Designing a nanobody against a CENP-V/GFA domain protein

How can a binder's loops hold a surface made largely of aromatic rings, prolines and small aliphatic side chains? Such a site offers few polar side chains to pair with, leaving a binder to work mostly with nonpolar surface and exposed backbone. The site here belonged to a CENP-V/GFA domain-containing protein from Parerythrobacter, possibly represented by just one domain, and the binder was a 119-residue nanobody.

Target sequence: MSYVCSKPPVWSCSCHCKACQKLSGAPFVSAFSVPSASVEISGETISFTRESDAGNRVRTSSCAHCGTRVFAQSDGAKHLINIFAGTLSDPSGFRPVSNVYLSEAASWIDPPEADFNFPGMPAA

Starting nanobody: QVQLQESGGGLVQAGGSLRLSCAASGITDDNRIGAWYRQTPGKQRERIAIIFVFGFINYVDSVKGRFTISRDDAKNTMYLQMNSLIPEDTAVYYCNLQLLTLVGTDHFWGRGTQVTVSS

The predicted pose of the binder on its target:
């Protein structure tokens, strides 16, 4: 499967929540958010749905051929799609603007450098 | 090219109010963060209010409850309502626009507007 995105990101983050740790088997997951309408997805995917700590359903989609996790969508923000940064053709330049859920971060790793650092989601 | 213009500064008595405006031109994207900074002589520029792309808002403690940041996307204008002003609020106020990209954030700044609060 493949995807094409026609618009720049509206947000980007490294998410340290326990669910993202379990999902990836890694200390955090880095992703960027784009309008759902700006993404065309081609090929077969397999998907699994979970409930987030905020009570939203989150659907994570993987390539049916190779198993690579590519994107996730939350019913709390249906107009957006979150693309895992490691799936970029050239991820070496990726610079997420934020760390989220630092209160749940793994103690054995330093978070990536980012402009904004939140203990949970960005909130008042 | 992105250009920012602040307005609404000036001299005001302690306890008074001012509303700053930041008009933006040259913007082609909706994926932006808006912020207000202020600077007093000899000190570093301090971010005092920020409004994120999802509408979340943060303030530094010294202005919470007195200042309100807002944005009118149709007019490409950001505002700072400043109430209950005190002499310590005297500073040059700058608007800041941040455009997100995959490789980082592009920052744009206004020229600044002076706010002077007399006792």
């Amino acid at each position: 499967m493949s995807y094409v995105c026609s618009k720049p990101p509206v947000w980007s983050c490294s998410c340290h929540c326990k669910a993202c740790q379990k999902l990836s088997g890694a200390p955090f997951v880095s992703a960027f958010s784009v309008p759902s309408a700006s993404v065309e997805i081609s090929g077969e995917t397999i998907s699994f749905t979970r409930e987030s700590d905020a009570g939203n359903r989150v659907r994570t989609s993987s390539c049916a051929h190779c198993g690579t996790r590519v994107f996730a969508q939350s019913d709390g923000a249906k107009h957006l799609i979150n693309i895992f940064a490691g799936t970029l053709s050239d991820p070496s330049g990726f610079r997420p603007v934020s760390n989220v859920y630092l209160s749940e971060a793994a103690s054995w790793i330093d978070p990536p450098e980012a402009d904004f650092n939140f203990p949970g989601m960005p909130a008042a | 090219q992105v250009q920012l213009q602040e307005s609404g500064g000036g001299l005001v008595q302690a306890g008074g109010s001012l509303r700053l405006s930041c008009a933006a031109s040259g913007i082609t994207d909706d994926n932006r963060i808006g912020a207000w900074y202020r600077q007093t002589p000899g000190k570093q520029r301090e971010r005092i209010a920020i409004i994120f792309v999802f509408g979340f808002i943060n303030y530094v403690d010294s202005v919470k409850g007195r200042f309100t940041i807002s944005r009118d996307d149709a007019k490409n204008t950001m505002y700072l309502q400043m109430n209950s002003l005190i002499p310590e609020d005297t500073a040059v106020y700058y608007c800041n626009l941040q455009l997100l990209t995959l490789v980082g954030t592009d920052h744009f700044w206004g020229r600044g507007t002076q706010v002077t609060v007399s006792s």

All structures and outcomes below were computed from models of the interface, and none was measured. Residues are numbered sequentially along each chain, without an antibody numbering scheme.

At the start, the binder's CDR1 loop met target Pro9, Val10 and Phe116. CDR2 lay against target Trp11, Phe116, Phe118 and the C-terminal tail, while CDR3 reached from target Pro9 and Trp11 to the stretch between Gly93 and Val97. Each candidate carried one or two mutations in the binder and was compared with the baseline, the best design up to that point.

1. Introduced into this binder, Phe56Val/Asn58Val was predicted to be neutral for binding. In CDR2, Val56 kept the phenylalanine's contacts with target Pro122 and Ala123. Asn58 had hydrogen-bonded to the backbone of target Ala123, whereas Val58 only grazed the tail. Neither the ring nor that bond appeared essential in this combination, and the baseline stayed.

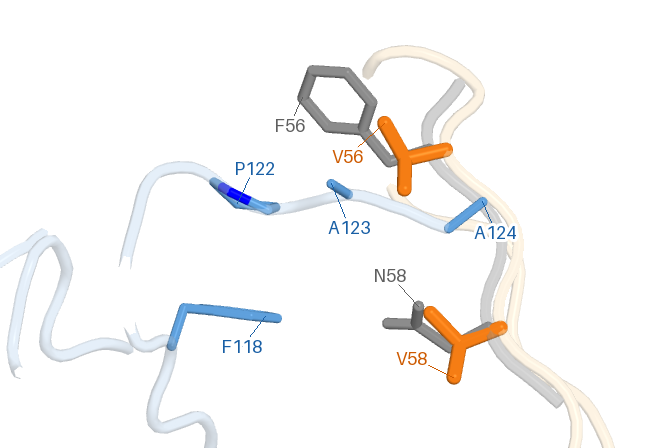
Phe56Val/Asn58Val beside target Phe118, Pro122, Ala123 and Ala124, with old side chains in gray, new ones in orange and target residues in blue. In every panel, a dashed line is a polar contact in that particular model; the text counts only contacts that most of the models share.

2. The binder with Phe54Val was predicted to match the baseline. Phe54, in CDR2, had rested on target Val10, Trp11 and Leu80, and the shorter valine reached only Val10 and Trp11. Binder Asn31 lost its hydrogen bond to the target, but binder Val53 gained contact with target Val10, among other shifts. Gains and losses seem to have balanced, and the mutation was not kept.

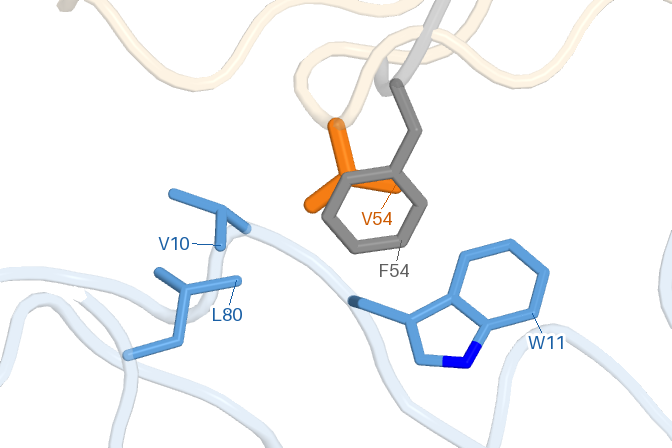
Phe54Val beside target Val10, Trp11 and Leu80.

3. The computed outcome of Phe52Asn/Phe54Leu was a greatly destabilized complex. Binder Phe52 had sat in CDR2 among the rings of target Trp11, Phe116 and Phe118, where a small polar amide would plausibly be a poor substitute. The candidate could not be placed reliably on the target, however, and this result alone could not divide the blame between the mutations.

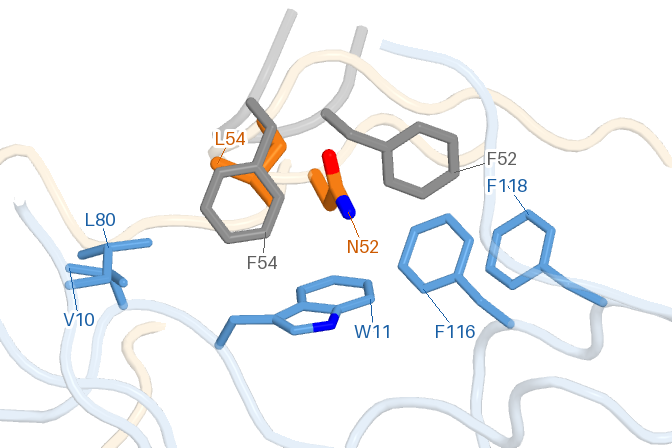
Phe52Asn/Phe54Leu with target Val10, Trp11, Leu80, Phe116 and Phe118.

4. The Asn31Ile/Leu100Phe variant looked like a worse binder than the baseline in the prediction. In CDR1, Asn31 had touched target Pro9 and Val10 and hydrogen-bonded to the Pro9 backbone. In CDR3, Leu100 had lain against target Trp11 and Val97. Isoleucine cannot form that side-chain bond and phenylalanine needs more room, but no dependable binding geometry emerged to show whether either mattered.

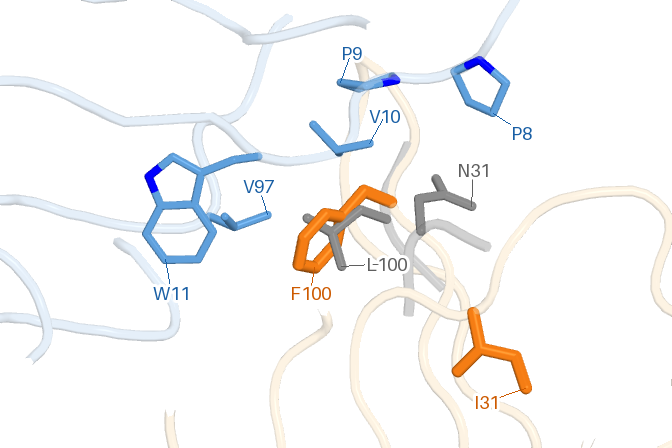
Asn31Ile/Leu100Phe with target Pro8, Pro9, Val10, Trp11 and Val97.

5. Phe54Tyr was a predicted setback for binding. The tyrosine stayed against target Trp11 and Leu80 and formed a hydrogen bond with target Ser33, but lost contact with target Val10. A hydroxyl must shed water to enter an interface, and the new bond may not have repaid that cost or the shift in packing. The baseline was retained.

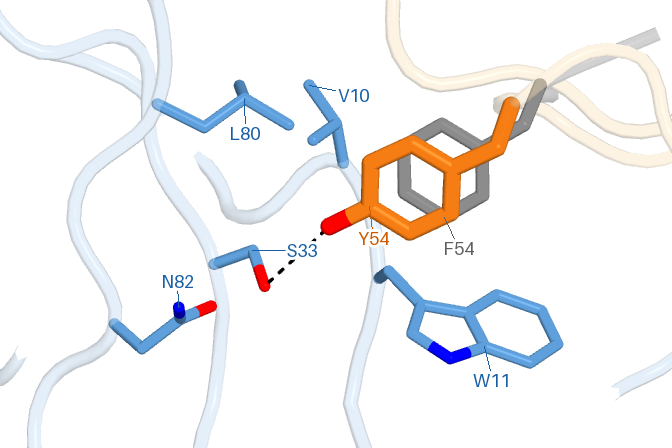
Phe54Tyr among target Val10, Trp11, Ser33, Leu80 and Asn82.

6. The binder with Leu102Asn was predicted to fall far short of the baseline. Leu102, in CDR3, had nestled among target Pro9, Phe32 and Phe94, while its backbone hydrogen-bonded to that of target Arg95. With asparagine, the model found no convincing arrangement. Because the two side chains are similar in size, the likely problem was polarity in a hydrophobic pocket.

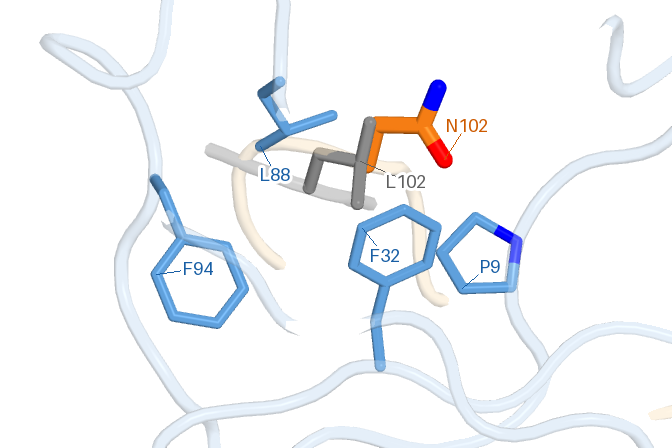
Leu102Asn with target Pro9, Phe32, Leu88 and Phe94.

7. Phe54Leu, by calculation, left the stability of the complex about unchanged. Leucine preserved the contacts with target Val10, Trp11 and Leu80, while small gains and losses occurred elsewhere, so the baseline stood. Since Phe54Leu was tolerated alone, Phe52Asn became the likely cause of the loss in candidate 3.

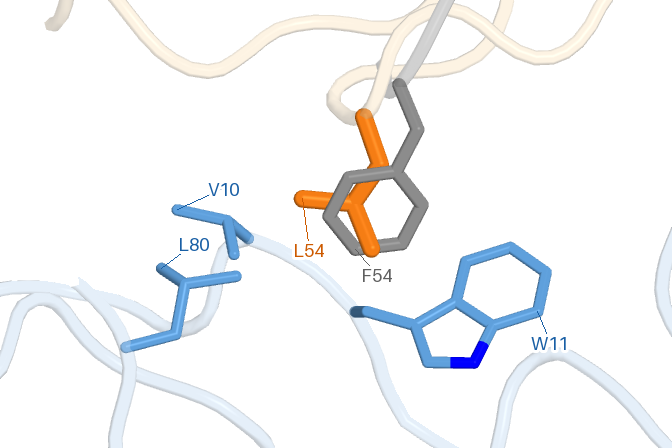
Phe54Leu beside target Val10, Trp11 and Leu80.

8. The Phe54Trp/Val103Arg variant looked like a better binder than the baseline in the model. Trp54 kept hold of target Trp11 but exchanged Val10 and Leu80 for target Pro122 and Ala124, and hydrogen-bonded to the Pro122 backbone. In CDR3, Arg103 touched target Gly93, just as valine had. The indole, with its broad face and NH donor, offered a plausible way to link the target's strand and tail, but neither mutation was tested alone, so the credit belonged to the pair. Both entered the new baseline.

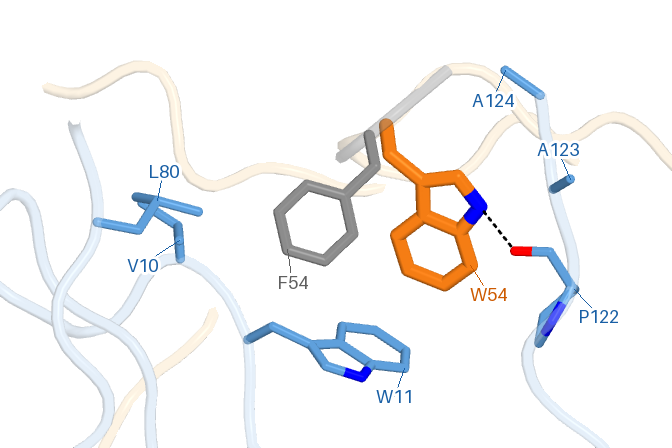
Phe54Trp with target Val10, Trp11, Leu80, Pro122, Ala123 and Ala124.

9. Introduced into this baseline, Thr101Ile was expected to weaken binding. Both side chains at this CDR3 position merely brushed target Pro9. Elsewhere, binder Asp29 and Asn31 lost contact with target Pro8, and binder Leu102 with target Pro9. The extra hydrophobic surface gained no partner and may have nudged the loops out of place, so threonine stayed.

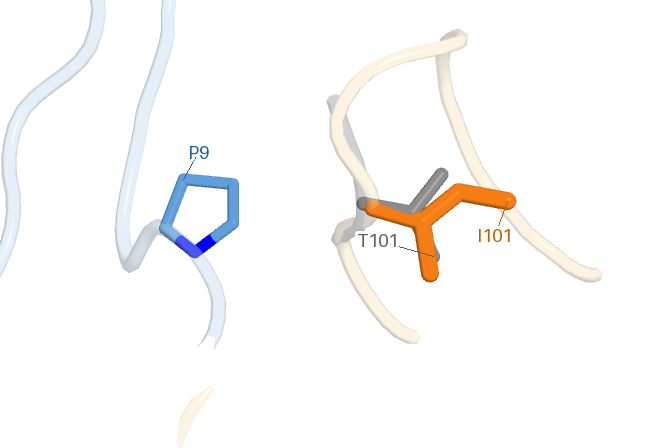
Thr101Ile next to target Pro9.

10. The binder with Asn31Pro was modelled as binding about as well as the baseline. Proline kept the contact with target Val10 but gave up target Pro8 and the hydrogen bond to the Pro9 backbone. Binder Asp30 replaced Asp29 against target Pro8. The mutation was not adopted, but it suggested that this hydrogen bond was dispensable and that its loss was a weak explanation for candidate 4.

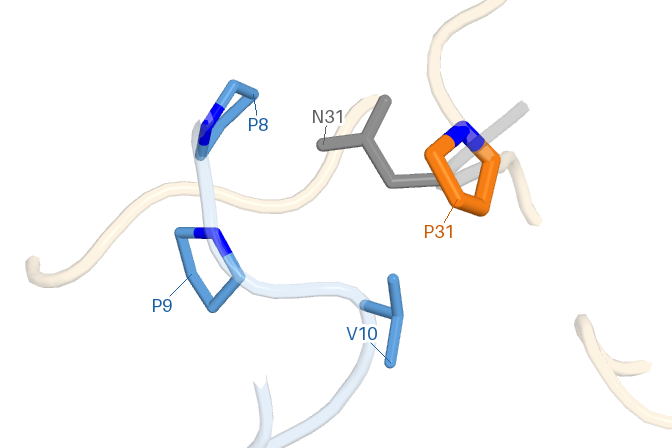
Asn31Pro beside target Pro8, Pro9 and Val10.

11. For Phe56Arg/Leu100Phe, the predicted outcome was a severely destabilized complex. Binder Phe56 had covered target Pro122 and Ala123, and binder Leu100 had touched target Val10 and Trp11. No trustworthy placement was found for the candidate. Leu100Phe had now appeared in two weakened designs, which hinted at crowding, though a charged arginine facing the nonpolar tail could also have been responsible.

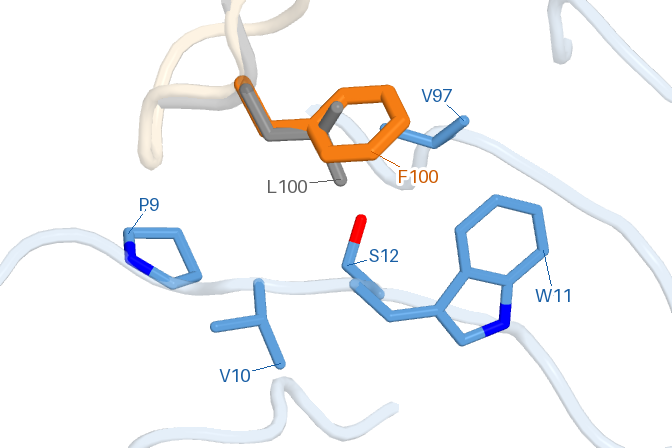
Leu100Phe with target Pro9, Val10, Trp11, Ser12 and Val97.

12. The Thr105Leu variant looked like a better binder than the baseline by computation. Thr105, in CDR3, had hardly reached target Val97 and Asp115. Leucine settled against both and extended to target Phe116, while binder Leu100 regained contact with target Val97. The longer nonpolar side chain apparently filled space that threonine had left open. This candidate became the baseline.

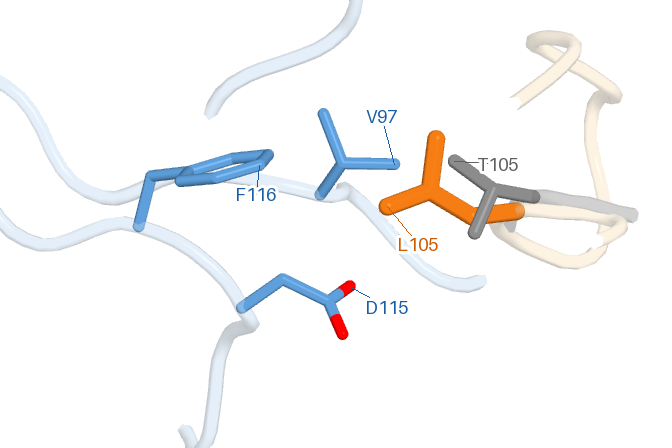
Thr105Leu beside target Val97, Asp115 and Phe116.

13. In this binder, Phe52Leu was a predicted setback for binding. Leucine still touched target Trp11 and Phe116 but missed Phe118, which binder Phe56 picked up instead. Binder Trp54 also lost its hydrogen bond to target Pro122. Together with candidate 3, this suggested that position 52 needed the reach and flat face of a ring as well as hydrophobicity. Phe52 stayed.

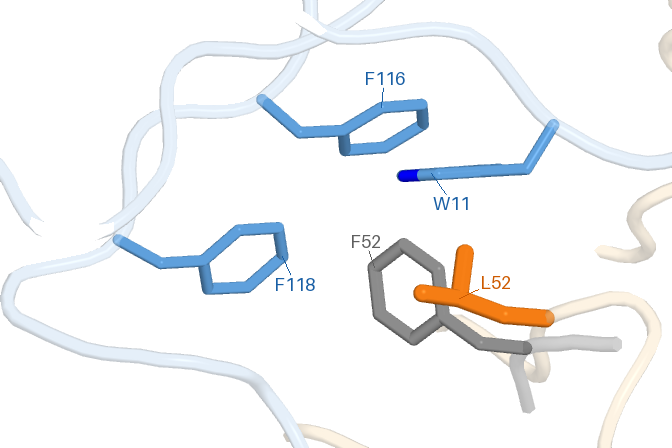
Phe52Leu among target Trp11, Phe116 and Phe118.

14. The binder with Ile33Thr/Val53Asp was predicted to underperform the baseline by a wide margin. Ile33, in CDR1, had leaned on target Phe116, and Val53, in CDR2, had lightly touched target Val10. Neither replacement held a consistent contact, and binder Trp54 came away from target Pro122. Added polarity, including a charge near nonpolar surface, was a plausible cause, but the two effects could not be separated.

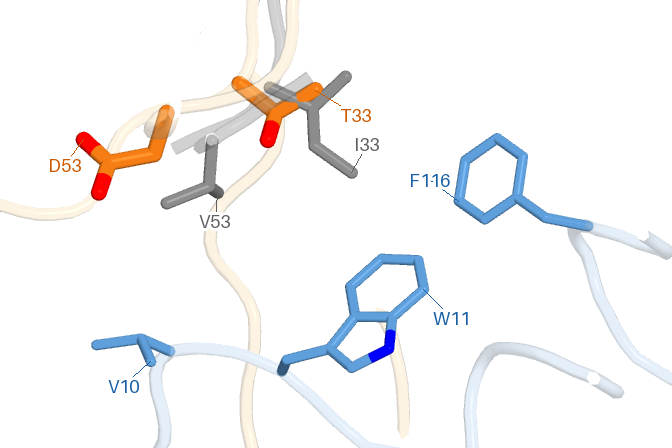
Ile33Thr/Val53Asp with target Val10, Trp11 and Phe116.

15. The computed outcome of Leu105Tyr was a much less stable complex. Leucine had fitted against target Val97, Asp115 and Phe116, whereas the tyrosine variant had no reliable binding geometry. Considered alongside threonine, this suggested a space of limited size that leucine filled and a rigid, hydroxyl-bearing ring did not fit. Leu105 was retained.

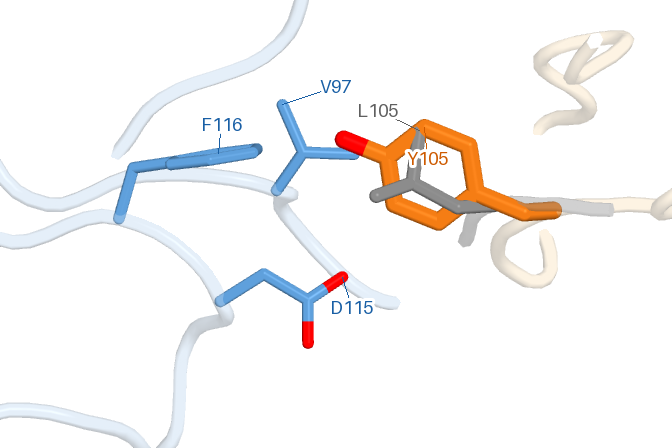
Leu105Tyr with target Val97, Asp115 and Phe116.

16. The Phe56Ser variant looked like a worse binder than the baseline in the model. Serine formed a hydrogen bond to the backbone of target Ala123 but gave up the packing against target Pro122 and Ala123. Valine had preserved that packing in candidate 1, so nonpolar cover seemed more valuable here than a polar bond. Phe56 stayed.

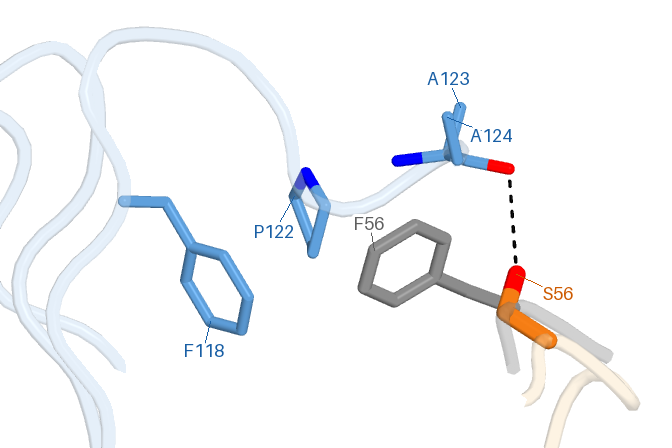
Phe56Ser beside target Phe118, Pro122, Ala123 and Ala124.

The best design overall was candidate 12, carrying Phe54Trp/Val103Arg/Thr105Leu. It was predicted to bind far better than the starting nanobody, and its interface was modelled with confidence.

Final nanobody: QVQLQESGGGLVQAGGSLRLSCAASGITDDNRIGAWYRQTPGKQRERIAIIFVWGFINYVDSVKGRFTISRDDAKNTMYLQMNSLIPEDTAVYYCNLQLLTLRGLDHFWGRGTQVTVSS

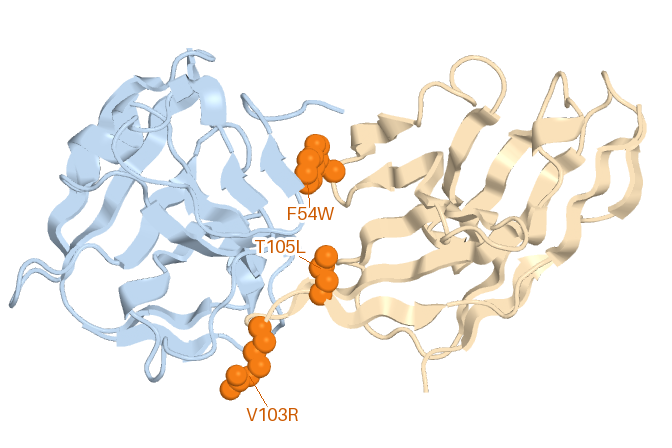
The whole final complex, with the target in pale blue, the binder in pale orange and side chains that differ from the start as orange spheres.

For this target, the predictions favored closely fitted hydrophobic side chains. The clearest preferences in the binder were an aromatic ring at 52, among target Trp11, Phe116 and Phe118; leucine at 102, against target Pro9, Phe32 and Phe94; and leucine at 105, against target Val97, Asp115 and Phe116. Binder position 56 favored nonpolar cover for the target's tail. Position 54 accepted several nonpolar side chains, and tryptophan there, paired with Arg103, gave the best predicted result. Binder Ile33, Val53 and Leu100 seemed worth keeping, although each was changed only alongside another mutation.

The predictions argued against small polar side chains at the binder's hydrophobic contacts, tyrosine at 54 or 105, and isoleucine at 101, where it had little to touch. They also cast doubt on phenylalanine at 100 and on charges at 53 or 56. A new hydrogen bond was not enough to improve predicted binding when it came at the expense of nonpolar packing.